The target is a GFA family protein from Xanthomonadales, possibly just one domain of it.

Target sequence: MAAPRLQDAGLEAARLEGACHCGAVRVSIPAAAVGVVICHCGDCRRLHGNGFAMLVADRDAVAWSGDADRVRHRTSPGVQRSFCPHCGSRLAKEPDDAPKLLLSAGLFDDARDRGAIRHLHVESAPTWDAVPPASPAA

Starting binder sequence: GYKSLSDDEKREVRKEYMKRLLARGKRLAADPDSDALKAEYLAIIKEMAPVFGLEADEATLQEALDNPLEYNNKAFAYVYSQ

A model of the two together, with the target as the first chain:
């Protein structure tokens, strides 16, 4: 019997597994210590209803799977944003030819306890989506 | 400056700087005691700072040296939010 490959062992347990709401589109990314980046610009608010919480991953390390392929919508020159064709879940910001993608953090249950490491475009955040101040140890 | 460039010009500027930054951060992460790689990484960050509005104060630069792969991700997200 062939022994399992080393990369199939627990050494690769450092991946986050995510899915759209209906489960048809699934995605896997390296779980390396990637903090959540939250963008509050108007495009992100219009698409996501609030700040867009993103996990950044190398494009060639993102693995897409599932029963459906993601659909891409061009939101600006050089940028597409993807979603599930069945349930509409927003999946990723995909800049053309960029070495990285920005995955919706909400797809990944195991990322729930990660704090935001950076907020972008805070000047555009609506008052109902208050950006937390930097917390002292209290 | 950068903000007055066309969309195609901005895309090319982002691609060139990001290629240089990401490569240097990966090399520094693999050889963290190299003074030459530290200097090259900080130099590209300082060059990018006025172009994209990145912070280049001492605390930020030290953070980048301490965690170059994480800094690469923060910078990528920031630059592509422009």

Every structure and binding outcome here is a computed prediction, with no laboratory measurement behind it.

What happens when the starting binder, our first parent, takes the swaps Asn67→Gly/Lys74→Phe/Tyr78→Asp? Asn67 sits in a loop with no steady target contact. In helix 4, Lys74 rests on target Ile117 and Tyr78 on target Leu120.

Prediction: Together they are predicted to impair binding severely, and the parent stays. The variant has no reliable bound arrangement. Glycine can loosen a loop, and the other swaps change both charge and shape, but this round cannot separate their effects.

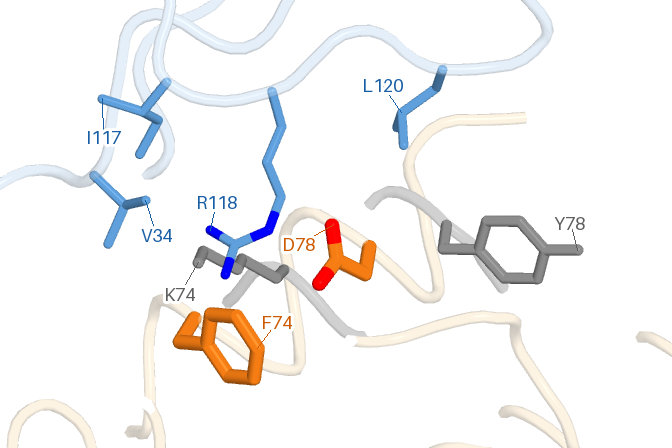
Tyr78→Asp and Lys74→Phe near target Ile117, Arg118 and Leu120, with old side chains gray, new ones orange and target residues blue. The close-ups each come from a single predicted structure, whose polar contacts are dashed; a bond that most other predictions lack is treated as absent in the text.

What does Ala77→Phe do by itself? This helix 4 alanine lies against Val37, on a target strand.

Prediction: The swap is expected to hurt badly and is dropped. No dependable docking emerges. Where a methyl group already reaches the target, a phenyl ring probably has too little room.

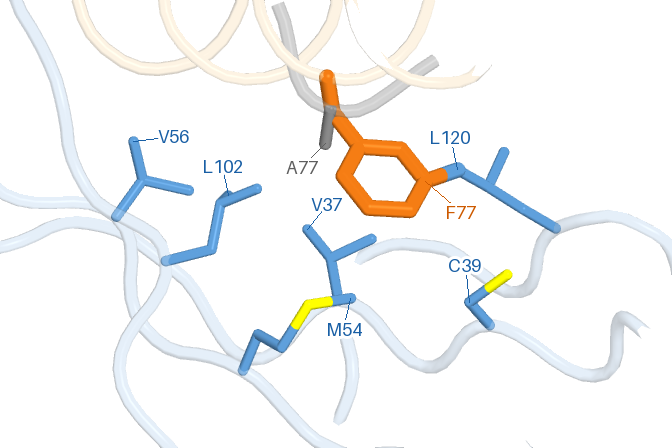
Ala77→Phe with target Val37, Val56, Leu102 and Leu120.

How does Tyr78→Asp fare alone, putting a short acid in place of the ring that lies on target Leu120?

Prediction: It is predicted to be harmless, though no real gain, so the parent stays. Asp78 still touches target Leu120 and forms a salt bridge with target Arg118, while a hydrogen bond from binder Ser81 to target His121 disappears. Gain and loss may cancel. This swap alone does not account for the first round.

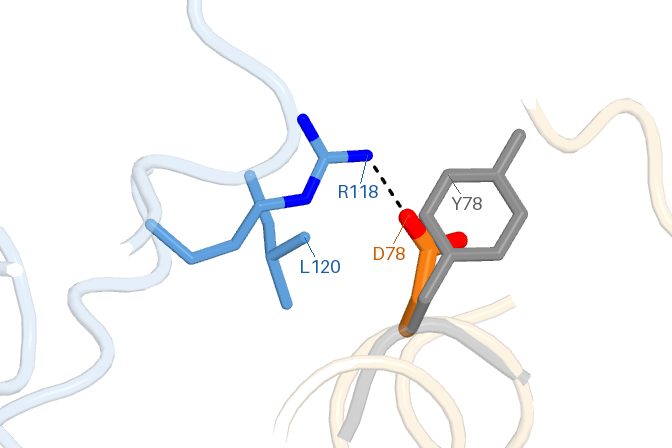
Tyr78→Asp beside target Arg118 and Leu120.

What about Lys15→Arg/Phe76→Trp/Tyr78→Phe? Lys15, in helix 1, only grazes target Asp97, and Tyr78 leans on target Leu120. Phe76, in helix 4, nestles among target Ala98, Pro99, Lys100 and Leu102.

Prediction: This set is predicted to be very harmful and is discarded. The binder's placement becomes uncertain. Tryptophan is a reasonable suspect, since its double ring must fit where a single ring was already well surrounded, but the other swaps could contribute.

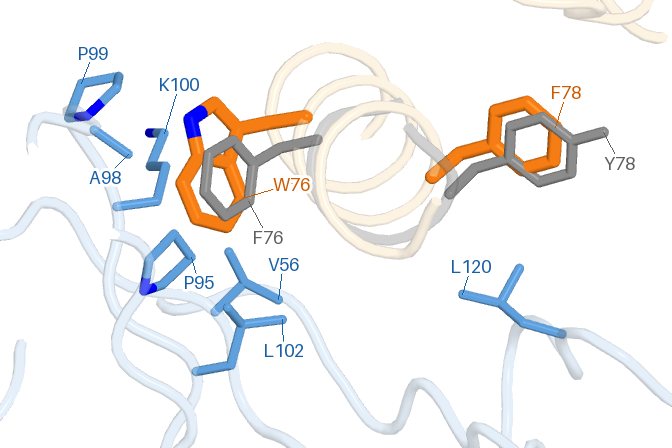
Phe76→Trp and Tyr78→Phe with target Ala98, Pro99, Lys100, Leu102 and Leu120.

Where does Lys15→His/Ala77→Trp/Tyr78→Trp lead? The old residues lie, respectively, at the fringe of target Asp97, on target Val37 and on target Leu120.

Prediction: A large loss of binding is predicted, and the parent stands. No convincing complex forms in the model. Crowding at binder position 77 would agree with the phenylalanine result, although tryptophan there is not tested alone.

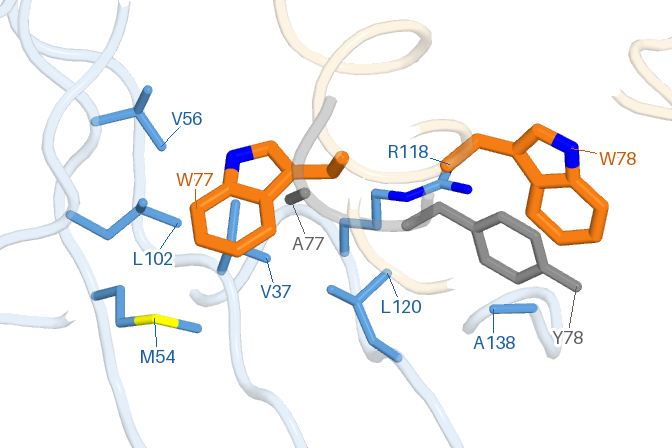
Ala77→Trp and Tyr78→Trp with target Val37, Val56, Arg118 and Leu120.

How much difference does a hydroxyl make, in Phe76→Tyr? The parent's ring touches the target's Ala98–Pro99 loop and the adjoining strand residues Lys100 and Leu102.

Prediction: This small addition is predicted to impair binding greatly, so Phe76 stays. The variant cannot be placed with confidence. A buried hydroxyl needs both space and a hydrogen-bond partner, and this largely nonpolar site may offer neither.

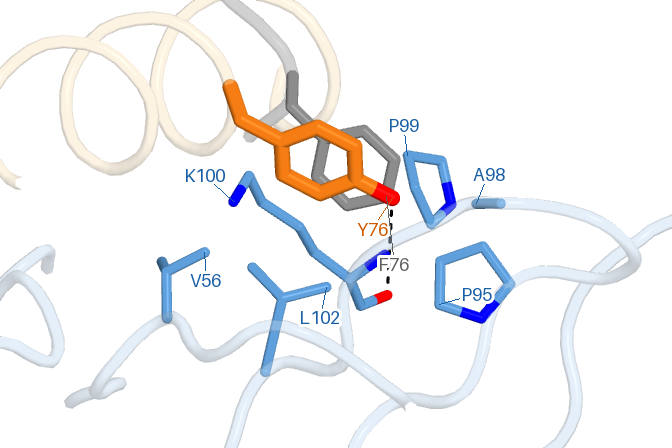
Phe76→Tyr among target Val56, Ala98, Pro99, Lys100 and Leu102.

What follows from Ala77→Pro, which puts a compact ring where alanine meets target Val37?

Prediction: Proline is expected to hurt, and it is not kept. The bound position is again unresolved. Proline lacks the backbone NH that helical hydrogen bonding needs, so it may distort helix 4, which carries most of the interface.

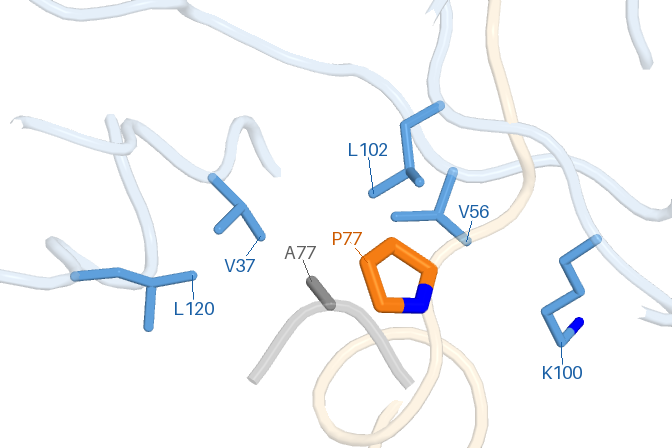
Ala77→Pro, with the variant laid onto the parent's pose, near target Val37, Val56 and Leu102.

How does helix 4 respond to Lys74→Asp/Phe76→Ile/Tyr80→Leu? Lys74 touches target Ile117, and Phe76 sits between target Pro99, Leu102 and their neighbours. Tyr80 covers target Pro95 and Ala98, and makes a hydrogen bond through the backbone with target Lys93.

Prediction: The combination is predicted to be harmful and is set aside. It yields no trustworthy docking. Branched side chains may not reproduce the flat surfaces of the aromatic rings, but the charge reversal at binder position 74 could matter too.

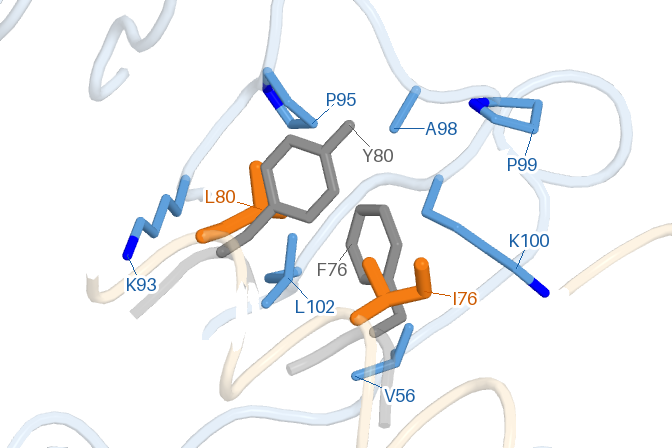
Tyr80→Leu and Phe76→Ile with target Lys93, Pro95, Ala98, Pro99 and Leu102.

What is the effect of Leu61→Tyr, at a helix 3 position that makes no lasting contact with the target?

Prediction: It is predicted to impair binding, so Leu61 remains. The model no longer settles on a binding arrangement. Interface contacts do not explain this; perhaps the binder's own packing is disturbed.

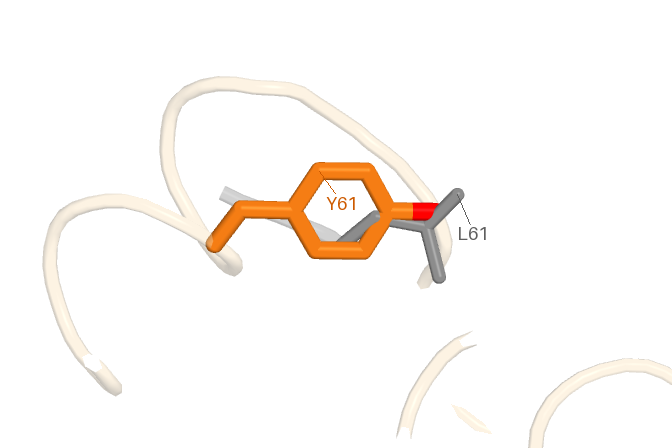
Leu61→Tyr, with no target residue close enough to be drawn.

And Ala77→Gly, which removes the methyl group that touches target Val37?

Prediction: Glycine is predicted to be harmful, and alanine stays. The variant's placement is unreliable. Glycine offers no side chain for packing and tends to destabilize helices. Taken with the other swaps here, this suggests a site for something small, nonpolar and comfortable in a helix.

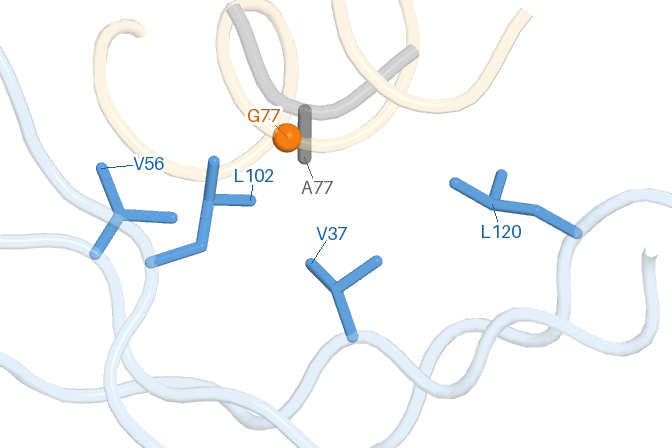
Ala77→Gly with target Val37, Val56, Leu102 and Leu120.

What comes of Leu22→Val/Glu70→Gln/Tyr80→Phe? Leu22, in helix 1, contacts target Pro99 and Lys100. Glu70, in helix 4, just brushes target Ala33 and Ile117, while Tyr80 lies over target Pro95 and Ala98.

Prediction: Binding is expected to stay about the same, and the parent is retained. Phe80 preserves the tyrosine's contacts, Gln70 settles on target Ile117, and the shorter Val22 touches only target Lys100. Binder Arg11 replaces binder Asp7 against target Pro77, binder Lys26 pairs with target Asp58, and binder Ser81 loses a hydrogen bond to target His121. These small trades seem to balance.

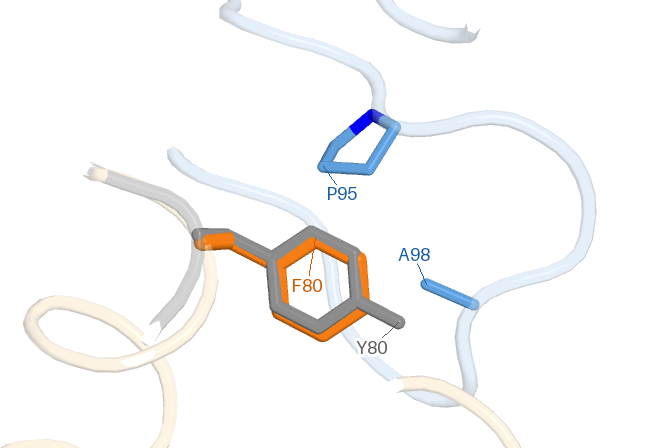
Tyr80→Phe beside target Pro95 and Ala98.

How does helix 1 take Lys15→Glu/Leu22→Phe/Lys26→Ala? Lys15 skims target Asp97, Leu22 rests on target Pro99 and Lys100, and Lys26 has no steady partner in the parent.

Prediction: These swaps are expected to hurt a great deal and are rejected. No credible complex results. Glu15 could repel target Asp97, Phe22 could be too bulky, and Ala26 cannot pair with target Asp58. Any of these might contribute.

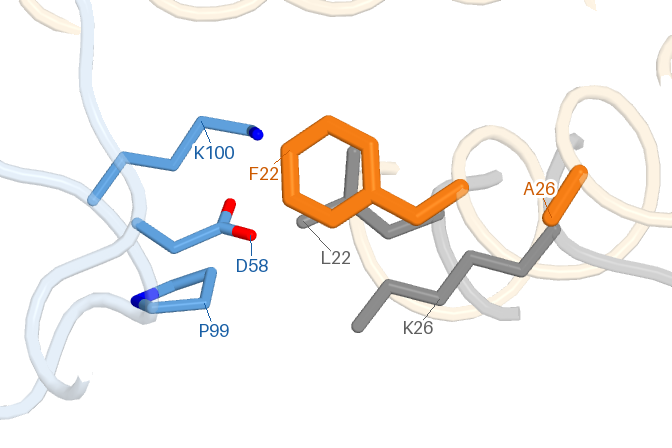
Leu22→Phe and Lys26→Ala with target Asp58, Pro99 and Lys100.

What does Lys19→Leu bring, at a helix 1 position with no consistent target contact?

Prediction: It is predicted to improve binding, and the variant becomes the parent. Leu19 packs against target Pro99, and binder Lys26 gains a salt bridge to target Asp58. A proline ring offers a nonpolar surface, which leucine probably covers better than a flexible, charged lysine does.

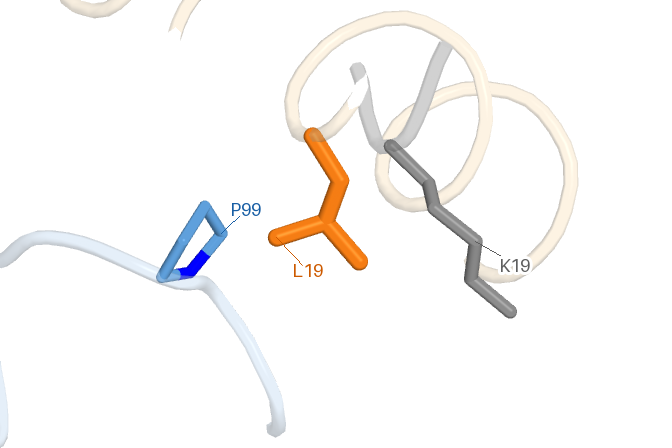
Lys19→Leu next to target Pro99.

What about Lys74→Phe alone? In the current parent, this lysine lies along target Ile117 and Arg118.

Prediction: The swap is predicted to be helpful and joins Leu19 in the new parent. Phe74 packs on target Arg118 and Leu120, and binder Glu63, in helix 3, forms a salt bridge with target Arg118. Binder Leu54 and Tyr78 lose touch with target Ala138. The ring likely suits the nonpolar strand surface while removing a positive charge from beside the arginine.

This swap was also part of the first round. That round's predicted loss may therefore reflect Asn67→Gly, the combination of swaps or the different parent.

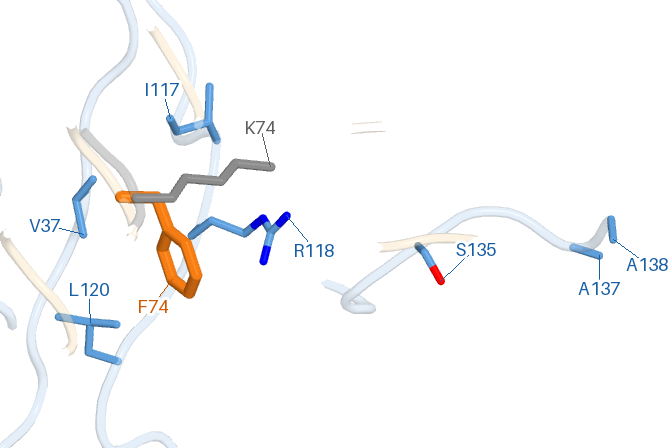
Lys74→Phe with target Val37, Ile117, Arg118 and Leu120.

How does the design fare with Leu22→Ile/Pro50→Arg/Glu70→Leu? Leu22 touches target Pro99 and Lys100, Pro50 in helix 2 has no regular target contact, and Glu70 now rests on target Val34.

Prediction: The set is expected to help, and all three swaps carry forward. Ile22 keeps the leucine's contacts, Arg50 has no steady target partner, and Leu70 packs on target Ala33. Binder Asn73 gains a hydrogen bond to the backbone of that alanine, while binder Phe74 shifts from target Leu120 toward target Gly35 and Val37. Leucine may suit this nonpolar loop better than glutamate, and losing proline may steady helix 2, but no single swap can claim the credit.

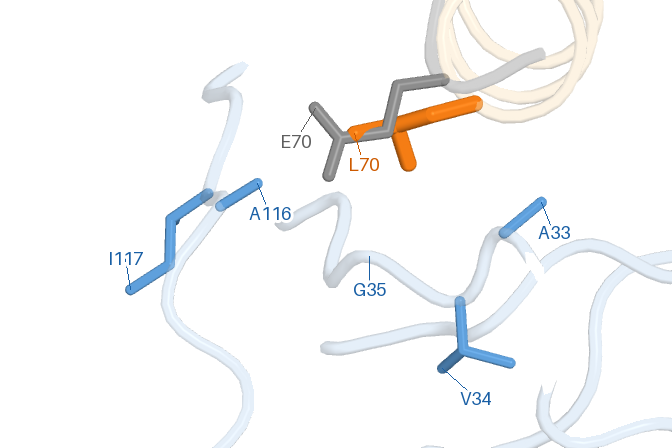
Glu70→Leu beside target Ala33, Val34 and Gly35.

What happens with Lys26→Arg/Leu69→Tyr/Tyr80→Phe? Lys26 pairs with target Asp58, and Leu69, in helix 4, lightly touches target Ala33. Tyr80 has its backbone hydrogen bond with target Lys93 and covers target Pro95 and Ala98.

Prediction: The trio is predicted to impair binding, leaving the parent in place. Arg26 keeps the salt bridge, and Tyr69 packs on target Ala32 and Ala33. Phe80 keeps its packing but loses the hydrogen bond. Binder Leu70 also leaves target Ala33, and binder Lys15 loses its salt bridge to target Asp97. Since Phe80 was tolerated in an earlier combination, the bulkier Tyr69 may be shifting the binder, though that is untested.

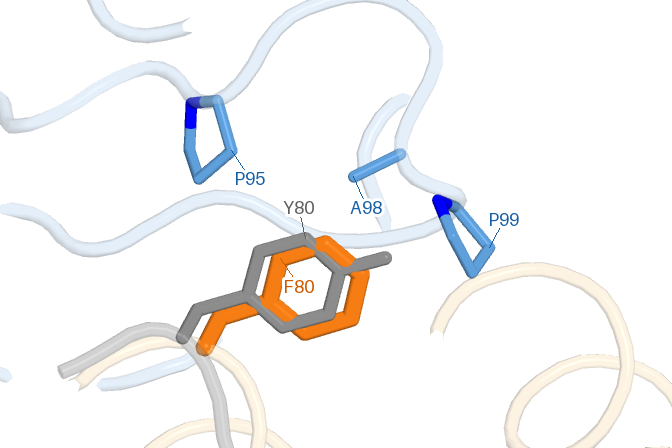
Tyr80→Phe near target Pro95, Ala98 and Pro99.

What of Leu69→Ser/Asn73→Met/Ser81→Tyr, all in helix 4? Leu69 grazes target Ala33, and Ser81 makes a backbone hydrogen bond with target His121. Asn73 packs on target Val56 and hydrogen-bonds to target Lys100 and to the backbone of target Ala33 and Val56.

Prediction: This variant is predicted to be very harmful to binding and is not adopted. Ser69 still only grazes the target. Tyr81 gains broad contact, including target Cys39, Cys44, Met54 and Leu102, and Met73 packs on target Ala33, Val34 and Val56. But the asparagine's hydrogen bonds vanish, binder Leu70 leaves target Ala33, and binder Tyr78 leaves target Leu120. Added packing may not repay the lost polar bonds, or Tyr81 may wedge the helix out of place.

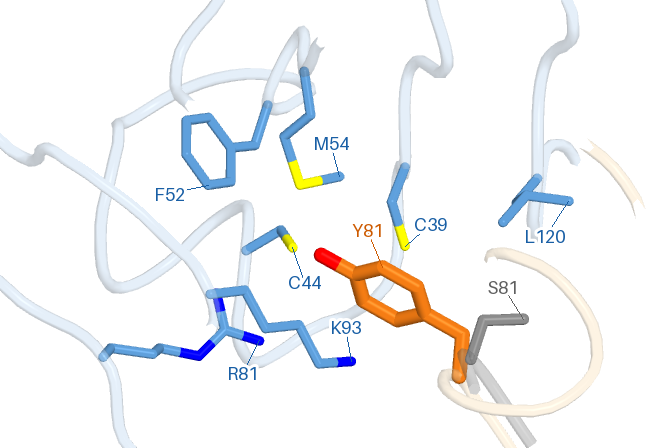
Ser81→Tyr among target Cys39, Cys44, Met54, Lys93 and Leu120.

The best design overall carries Lys19→Leu/Leu22→Ile/Pro50→Arg/Glu70→Leu/Lys74→Phe. It is predicted to bind far better than the starting binder, with a confidently modelled interface.

Final binder sequence: GYKSLSDDEKREVRKEYMLRLIARGKRLAADPDSDALKAEYLAIIKEMARVFGLEADEATLQEALDNPLLYNNFAFAYVYSQ

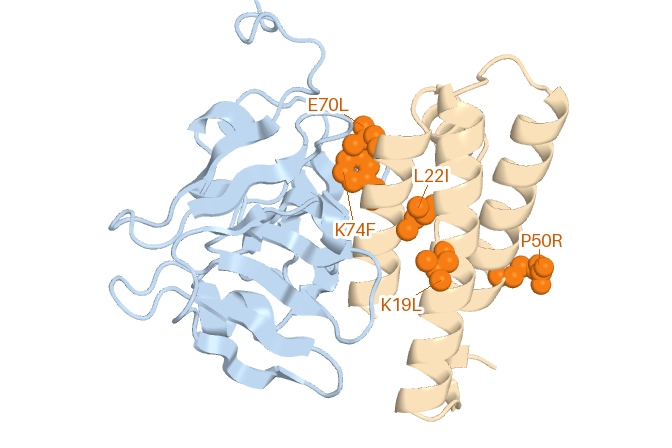
The whole final complex, with the target pale blue, the binder pale orange and side chains that differ from the start shown as orange spheres.

So what does this target want from a binder? The predictions favor a closely fitted helix 4, with Phe76 against target Val56, Ala98, Pro99, Lys100 and Leu102, and little Ala77 against target Val37. They favor keeping the polar Asn73, which bonds to the target's backbone and Lys100, along with an aromatic ring at binder position 80 over target Pro95 and Ala98. Binder Ser81 adds a backbone bond with target His121, while binder position 78 tolerates either tyrosine or aspartate.

Around that core, the predictions favor nonpolar side chains: Leu19 by target Pro99, a modest aliphatic residue at binder position 22, and Phe74 by target Val37 and Arg118. Binder Leu70 fits the pattern, though it was never tested alone. Salt bridges complete the modelled interface, joining binder Lys15, Lys26 and Glu63 to target Asp97, Asp58 and Arg118, respectively.

The predictions argue against even an extra hydroxyl on binder Phe76, against large rings, proline or glycine at binder position 77, and against tyrosine at binder position 61, away from the interface. They also suggest caution about trading the hydrogen bonds of binder Asn73 for more nonpolar contact.